The target is the RNA-binding protein KhpA from the Terrabacteria group.

Target sequence: MEELILFIARQLVDHPEAVQVRQTRGPKGLVYRLSVSPKDKGKIIGKDGRIIAAIRDILEAAAARQGREVTLEVV

Starting antibody Fv, numbered sequentially along each chain: VH: QVQLQESGPGLVEPSGTLSLTCAVSGGSSSSSYWWTWVRQTPGTGLEWIGEISYDENKFYNPSLKSRVTISVDKSKNQFSLKLSSVIAADTAAYYCARLDEELQVLDYWGQGTLVTVSS VL: DIQMTQSPSSLSASVGDRVSITCRASQNILEYLNWYQQKPGKAPKLLINAASNLQSGVPSRVSGSGSGTDFTLTISSLQSEDFATYYCQQDQSASLTFGQGTKVEIK

Predicted structure:
């Protein structure tokens, strides 16, 4: 999951070296926290949140194959 | 002030099931915490086994996942560990601990209980 | 899994000495490194979270530093209650891993 998030995010940003992902425990399970350069945050979110929503859909589909939930947050 | 106390049989036969309970007293059983098992041997040191949240979200060490079951009994404020198909290498001191979601740290630990795998 | 390697495995020191223990991660863990102290027959006690944040009740002679892959725990003037085994532990990944430990012994 971390590797998938890192791979996608690095393809979308101008500063791939600044992309970081941390996996933490939250109320509903594991939470992945994606950090990018402040200049790239809009590239991850996209117009009307369409990019981040697409990323979340991919992650949710992958997690569902393992019977899990996944939460992605952009910091 | 939260306190954790491990209990269970100290001796388990090879190929049997190790079964421990952690009783939690004092403090909150809210969804702000995960309940964790860690074991320790002189040879391998501290090893994280797995954990469960109050809402029964579970996460296990991949190396042990096939043999581990962690569960929670909300009515007794207890959580448990079962480790199946035990071998001599599973001989260890077993600790239960609380994971604080905000800081992601193991802030309170039980005293530990020794479990020996021997015939 | 993220491997945590401590150095040294043990050290001998006298009261008043400055001691340093290092912890190396097999990959970048940012600042997500905790330090624990364990005395014989007792559970580990959290000293430091996030590389440098002292826990309540931990004396100011104890400090932590580092980021990325290299971290250091320092005790600036060793006291008799500091003779223990120290463990680093990463929580960058939800698969928590610990260092092998560093035993600090009285000389």
């Amino acid at each position: 999951m971390e590797e998938l998030i890192l791979f996608i995010a690095r393809q979308l940003v101008d500063h791939p070296e600044a992309v970081q992902v941390r996996q933490t425990r939250g109320p509903k399970g594991l939470v992945y926290r994606l950090s990018v350069s402040p200049k790239d945050k809009g590239k991850i979110i996209g117009k009307d949140g369409r990019i981040i929503a697409a990323i979340r859909d991919i992650l949710e589909a992958a997690a569902a194959r393992q019977g899990r939930e996944v939460t992605l947050e952009v910091v | 002030q939260v306190q954790l106390q491990e209990s269970g049989p100290g001796l388990v036969e090879p190929s049997g099931t190790l079964s421990l309970t952690c009783a939690v007293s004092g403090g909150s059983s809210s969804s702000s915490y995960w309940w964790t098992w860690v074991r320790q041997t002189p040879g391998t040191g501290l090893e994280w086994i797995g954990e469960i949240s109050y809402d029964e979200n579970k996460f296990y060490n991949p190396s042990l996942k096939s043999r581990v079951t962690i569960s929670v009994d909300k009515s007794k404020n207890q959580f448990s560990l079962k480790l199946s198909s035990v071998i001599a290498a599973d001989t260890a001191a077993y600790y239960c601990a609380r994971l604080d979601e905000e800081l992601q740290v193991l802030d309170y630990w039980g005293q530990g209980t020794l479990v020996t795998v021997s015939s | 899994d993220i491997q945590m390697t401590q150095s040294p495995s043990s050290l001998s020191a006298s009261v008043g000495d400055r001691v340093s223990i290092t912890c190396r991660a097999s990959q970048n863990i940012l600042e997500y490194l905790n330090w624990y102290q364990q005395k014989p027959g007792k559970a580990p006690k959290l000293l430091i979270n996030a590389a440098s944040n002292l826990q309540s009740g931990v004396p100011s002679r104890v400090s932590g530093s580092g980021s990325g892959t290299d971290f250091t725990l320092t005790i600036s003037s060793l006291q008799s209650e500091d003779f223990a085994t120290y463990y680093c532990q990463q929580d960058q990944s939800a698969s928590l891993t610990f260092g092998q430990g560093t035993k600090v012994e009285i000389k």

All structures here, and all judgments of whether binding rises, falls or holds, are computed rather than measured.

The first variant combines heavy-chain F59Y with light-chain A94V/L96R. Phe59 rests on target Leu30, Ala94 on target Gln23 and Leu30, and Leu96 on target Arg25. The predicted classification is affinity-neutral. Tyr59 also reaches target Arg68 and Val94 keeps the alanine's contacts, while Arg96 puts a positive charge beside Arg25. Gains and costs may cancel.

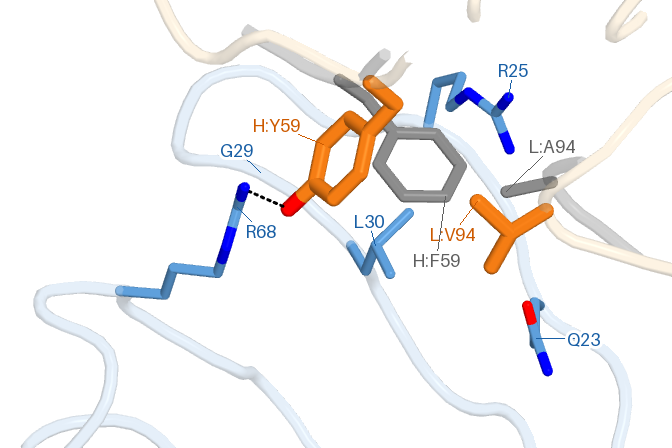
Light-chain A94V and heavy-chain F59Y near target Gln23, Arg25, Leu30 and Arg68, with old side chains gray, new ones orange and target residues blue. Each close-up shows one of several predicted models, with close polar atoms joined by dashes; only those that persist from model to model count as bonds in the text.

Light-chain Y32R/D91E changes two partners of target Arg22: Tyr32 lies against it and Asp91 forms a salt bridge with it. It would seem from the prediction that affinity ends up far lower. No reliable binding pose emerges. Arg32 may repel Arg22, and the longer glutamate may not fit the salt bridge.

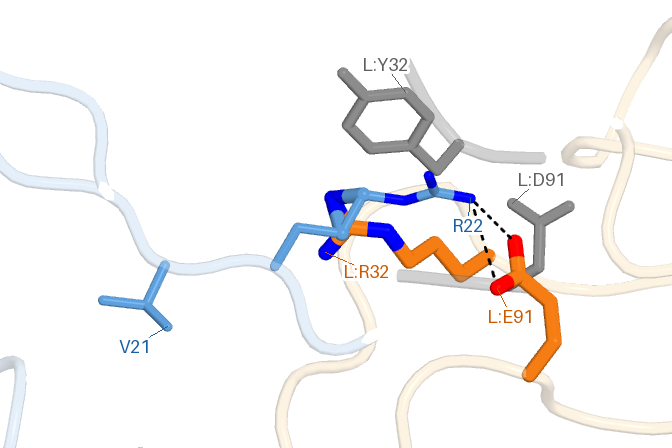
Light-chain Y32R/D91E near target Val21 and Arg22.

Heavy-chain F59Y with light-chain A94S revisits two residues that touch target Leu30. If these mutations are made, the antibody is expected to bind about equally well. Tyr59 hydrogen-bonds to the Leu30 backbone and Ser94 to target Gln23. Such bonds may only repay the cost of taking polar groups out of water.

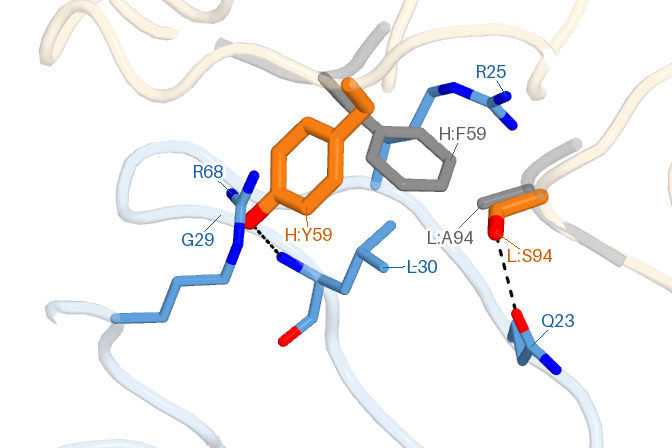
Light-chain A94S and heavy-chain F59Y near target Gln23, Arg25, Leu30 and Arg68.

Heavy-chain W34H comes with light-chain S93N. Trp34 contacts target Arg25 and Gly29 and hydrogen-bonds to the Gly26 backbone, while Ser93 grazes target Gln23. Predicted binding is preserved. His34 gives up Gly29 but keeps the other contacts, and Asn93 hydrogen-bonds to Gln23. A smaller ring apparently suffices in this pairing.

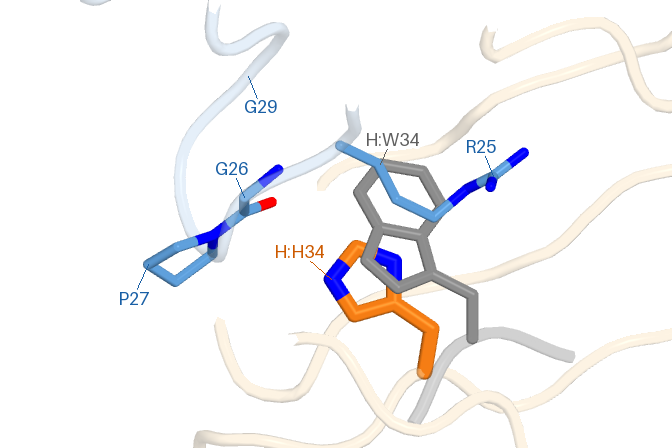
Heavy-chain W34H near target Arg25, Gly26, Pro27 and Gly29.

Light-chain Y32L/Q92E replaces the ring on target Arg22 and a glutamine that hydrogen-bonds to the backbone of target Val21 and Gln23. Computed affinity turns out far lower, and the complex cannot be placed with confidence. Leucine lacks an aromatic face for the arginine, and glutamate cannot donate a side-chain hydrogen bond as glutamine does. Either could be responsible.

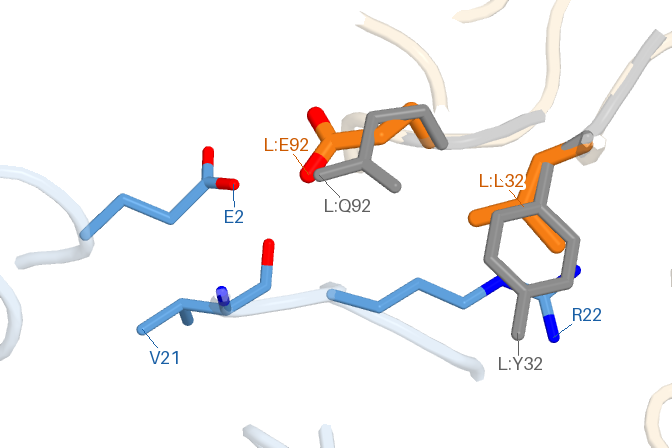
Light-chain Y32L/Q92E, overlaid on the parent's pose, near target Glu2, Val21 and Arg22.

Heavy-chain W34T/F59M with light-chain Y32F alters three aromatics: Trp34 at target Arg25, Gly26 and Gly29, Phe59 at target Leu30, and Tyr32 at target Arg22. The variant is classified as affinity-reducing in the prediction. Met59 and Phe32 keep their partners, but Thr34 makes no lasting contact. Since histidine was tolerated there, threonine may be too short, though its effect is not isolated.

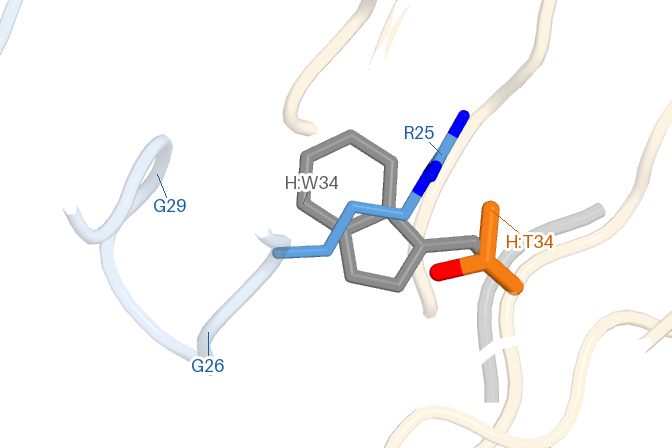
Heavy-chain W34T near target Arg25, Gly26 and Gly29.

Heavy-chain N57S joins light-chain Q92A/L96D. Asn57 touches target Gly29, Gln92 bonds to the target backbone at Val21 and Gln23, and Leu96 meets target Arg25. It would seem that these mutations leave modelled affinity lower. Without a dependable pose the cause is uncertain, but alanine removes the Gln92 amide, and an acid near Arg25 does not rescue the combination.

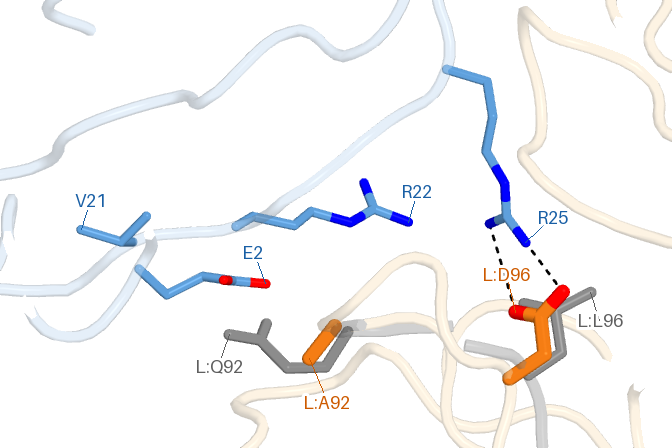
Light-chain Q92A/L96D near target Glu2, Val21, Arg22 and Arg25.

Heavy-chain N57I with light-chain S93R changes the asparagine on target Gly29 and the serine at the fringe of target Gln23. With both in place, the antibody is predicted to bind better, and this variant becomes the parent sequence. Ile57 covers target Lys28 as well as Gly29, and Arg93 reaches target Glu2 in a salt bridge, although heavy-chain Trp34 loses its Gly26 and Gly29 contacts. Broader loop coverage and the longer reach could both contribute.

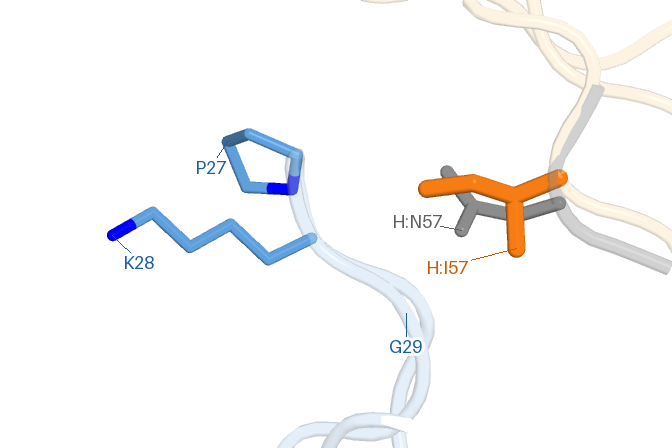
Heavy-chain N57I near target Pro27, Lys28 and Gly29.

Heavy-chain F59Y is next combined with light-chain Y32H/L96E. Phe59 now spans target Arg25, Gly29 and Leu30, with Tyr32 on target Arg22 and Leu96 on Arg25. Binding is predicted to be impaired. His32 hydrogen-bonds to Arg22 and Glu96 forms a salt bridge with Arg25, while Tyr59 keeps only Leu30. The polar gains may not repay lost packing, but Tyr59 was tolerated earlier and cannot be singled out.

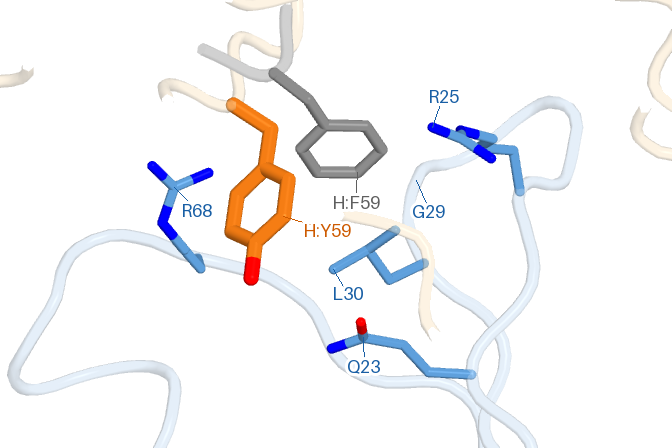
Heavy-chain F59Y near target Arg25, Gly29 and Leu30.

Heavy-chain L99Y with light-chain Q92L/L96N replaces two leucines that flank target Arg25, along with the glutamine lying along target Val21 to Gln23. Modelled affinity comes out far lower. Tyr99 and Asn96 both hydrogen-bond to Arg25, but Leu92 loses the Val21 bond, and heavy-chain Gln104 loses target Thr24 and the Arg25 backbone. Those strand contacts appear to outweigh extra bonds to the arginine.

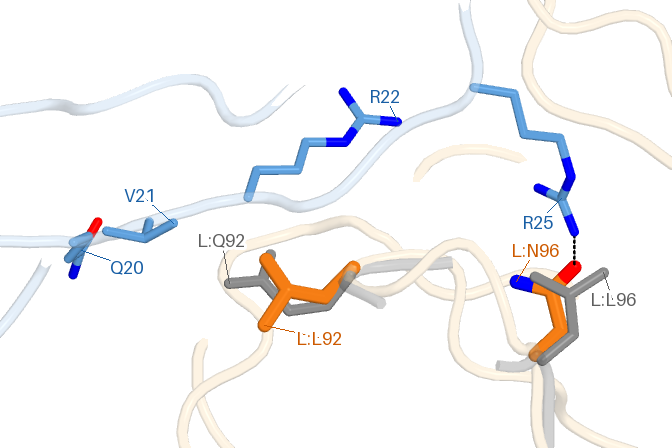
Light-chain Q92L/L96N near target Gln20, Val21, Arg22 and Arg25.

Light-chain R93M, on its own, replaces the arginine paired with target Glu2. Its computed classification is affinity-neutral. Met93 lies against Glu2 and target Gln23, suggesting that packing by a long, flexible side chain can stand in for the salt bridge.

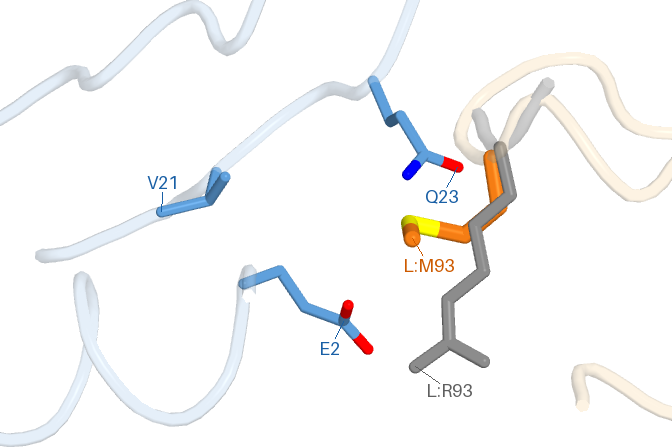
Light-chain R93M near target Glu2, Val21 and Gln23.

Heavy-chain E51N/I57Q comes with light-chain N28K. Glu51 forms a salt bridge with target Arg25, Ile57 covers target Lys28 and Gly29, and Asn28 only brushes target Gln20. It would seem that predicted affinity is left lower. The new residues at 57 and 28 keep much the same contacts, while Asn51 offers Arg25 a neutral hydrogen bond. Losing the charge pair is the likeliest cost, although Gln57 is also less hydrophobic.

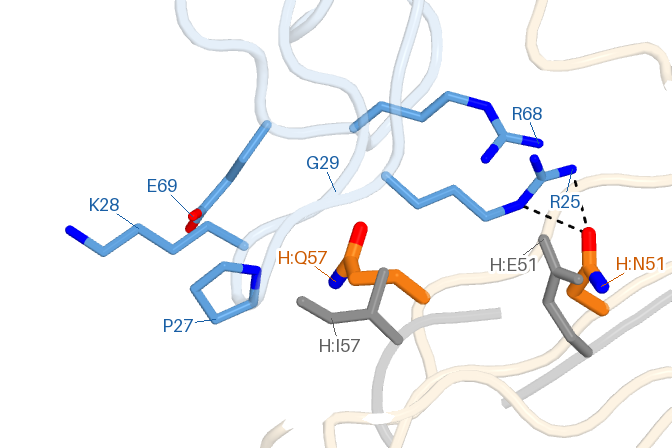
Heavy-chain E51N/I57Q near target Arg25, Lys28 and Gly29.

Light-chain A94V now appears alone. In the parent sequence, Ala94 touches target Gln23 and its backbone hydrogen-bonds to target Arg25. If this mutation is made, the antibody is expected to bind better, so it is carried forward. Val94 fits against target Gln23, Thr24, Arg25 and Leu30 and adds backbone hydrogen bonds with Gln23. The branched side chain probably fills space that alanine leaves open. In the first variant, its companions or the different parent may have masked this benefit.

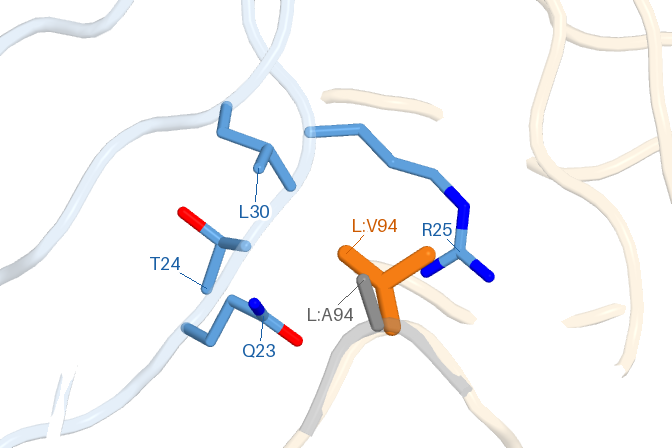
Light-chain A94V near target Gln23, Thr24, Arg25 and Leu30.

Heavy-chain E101L/Q104L is paired with light-chain R93Y. Glu101 contacts target Arg25 and Gly26, Gln104 touches target Thr24 and hydrogen-bonds to the side chain and backbone of Arg25, and Arg93 meets target Glu2 and Gln23. Modelled binding is impaired. Leu101 keeps only Arg25, Leu104 touches only target Arg22, and Tyr93 hydrogen-bonds to Glu2. Since the Glu2 salt bridge was dispensable with methionine, the loss of polar partners around Arg25 is the stronger suspect.

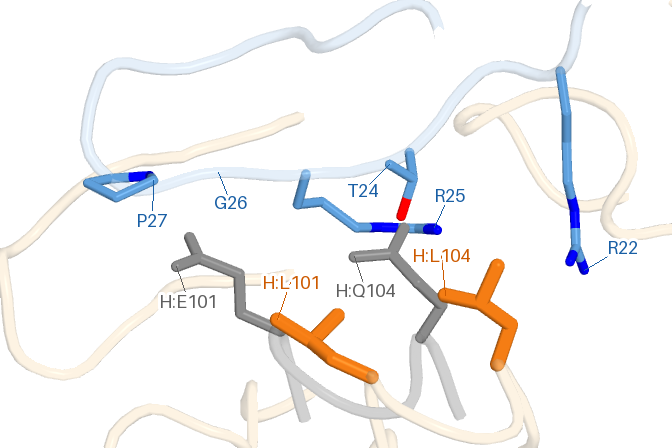
Heavy-chain E101L/Q104L near target Arg22, Thr24, Arg25 and Gly26.

Heavy-chain D55K accompanies light-chain L30Y/V94I. Asp55 skims target Pro27, Leu30 rests on target Gln20, and Val94 sits between target Gln23 to Arg25 and target Leu30. Predicted affinity turns out higher, making this the new parent sequence. Lys55 stays peripheral, Ile94 packs on the same residues as valine, and Tyr30 remains on Gln20. Light-chain Glu31 and Tyr32 gain hydrogen bonds to Gln20, and light-chain Gln92 gains one to target Glu2. The light chain may be better seated, but no one mutation can be credited.

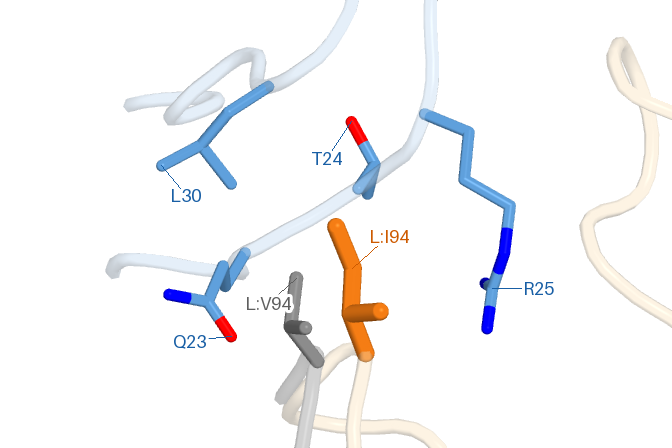
Light-chain V94I near target Gln23, Thr24, Arg25 and Leu30.

Heavy-chain E102P with light-chain I94V changes a glutamate that hardly reaches target Arg33 and the isoleucine on target Gln23 to Arg25 and Leu30. The prediction classes the pair as affinity-neutral. Pro102 stays marginal, while Val94 keeps the packing and regains a backbone bond with Gln23. Valine and isoleucine look interchangeable, which suggests the preceding gain came from L30Y, D55K or both.

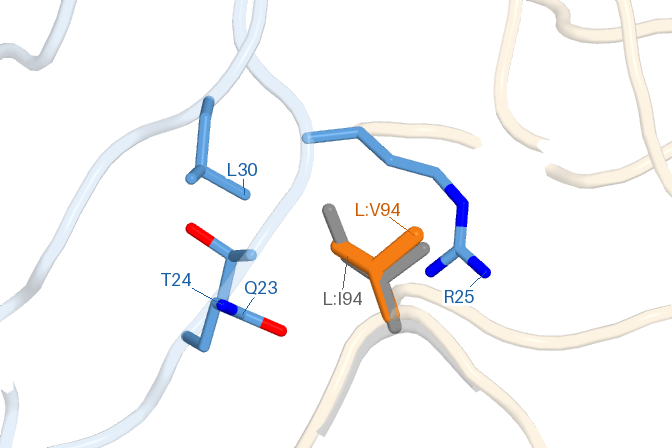
Light-chain I94V near target Gln23, Thr24, Arg25 and Leu30.

Light-chain Y30I/E31D/D91F alters Tyr30, which lies on target Gln20, Glu31, which hydrogen-bonds to it, and Asp91, the salt-bridge partner of target Arg22. It would seem that computed affinity is left far lower. Ile30 still touches Gln20, but the shorter Asp31 loses contact, and light-chain Tyr32 loses its Gln20 bond too. Phe91 lies against Arg22 without balancing its charge. Weakened polar contacts at both sites plausibly explain the drop.

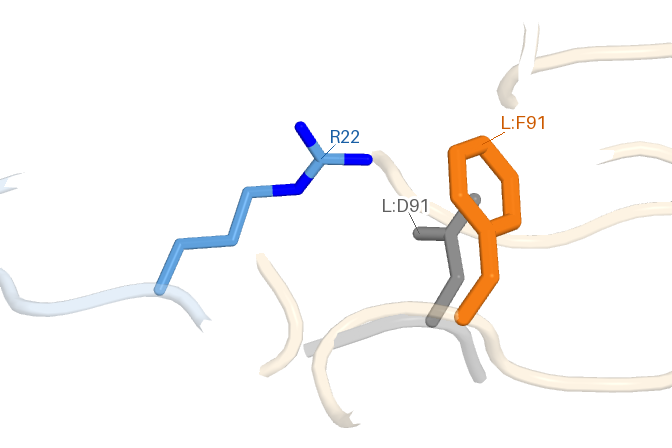
Light-chain D91F near target Arg22.

The best design overall carries heavy-chain D55K/N57I and light-chain L30Y/S93R/A94I. It is predicted to bind far better than the starting antibody, with a confidently modelled interface.

Final sequence: VH: QVQLQESGPGLVEPSGTLSLTCAVSGGSSSSSYWWTWVRQTPGTGLEWIGEISYKEIKFYNPSLKSRVTISVDKSKNQFSLKLSSVIAADTAAYYCARLDEELQVLDYWGQGTLVTVSS VL: DIQMTQSPSSLSASVGDRVSITCRASQNIYEYLNWYQQKPGKAPKLLINAASNLQSGVPSRVSGSGSGTDFTLTISSLQSEDFATYYCQQDQRISLTFGQGTKVEIK

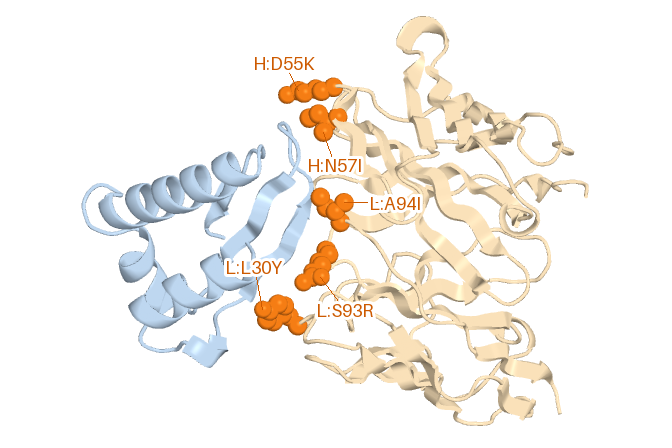
The final complex, with the target pale blue, the antibody pale orange and side chains that differ from the start as orange spheres.

The predictions favor a binder that follows the target strand from Gln20 to Arg25 and covers the adjoining loop. Around target Arg25, they favor an acid at heavy-chain 51, polar Glu101 and Gln104, and packing from heavy-chain Leu99 and a ring at heavy-chain 34. At target Arg22, they favor light-chain Tyr32 and Asp91, while light-chain Gln92 bonds to the neighboring backbone. Every variant that changed one of those three light-chain residues fared worse, though always alongside other mutations.

The clearest single preference is a branched hydrophobic residue at light-chain 94, valine or isoleucine, against target Gln23 to Arg25 and Leu30. Light-chain 93 accepts arginine or methionine toward target Glu2. With less certainty, the predictions favor light-chain Tyr30 and Glu31 at target Gln20, and heavy-chain Ile57 with an aromatic at 59 over target Lys28 to Leu30.

They weigh against removing the acids that pair with the two arginines, shrinking heavy-chain 34 to threonine, or giving up the glutamines that bond to the target backbone. Adding polar partners for Arg25 at light-chain 96 is also unpromising: none of the variants with aspartate, glutamate or asparagine there matches its parent's predicted affinity.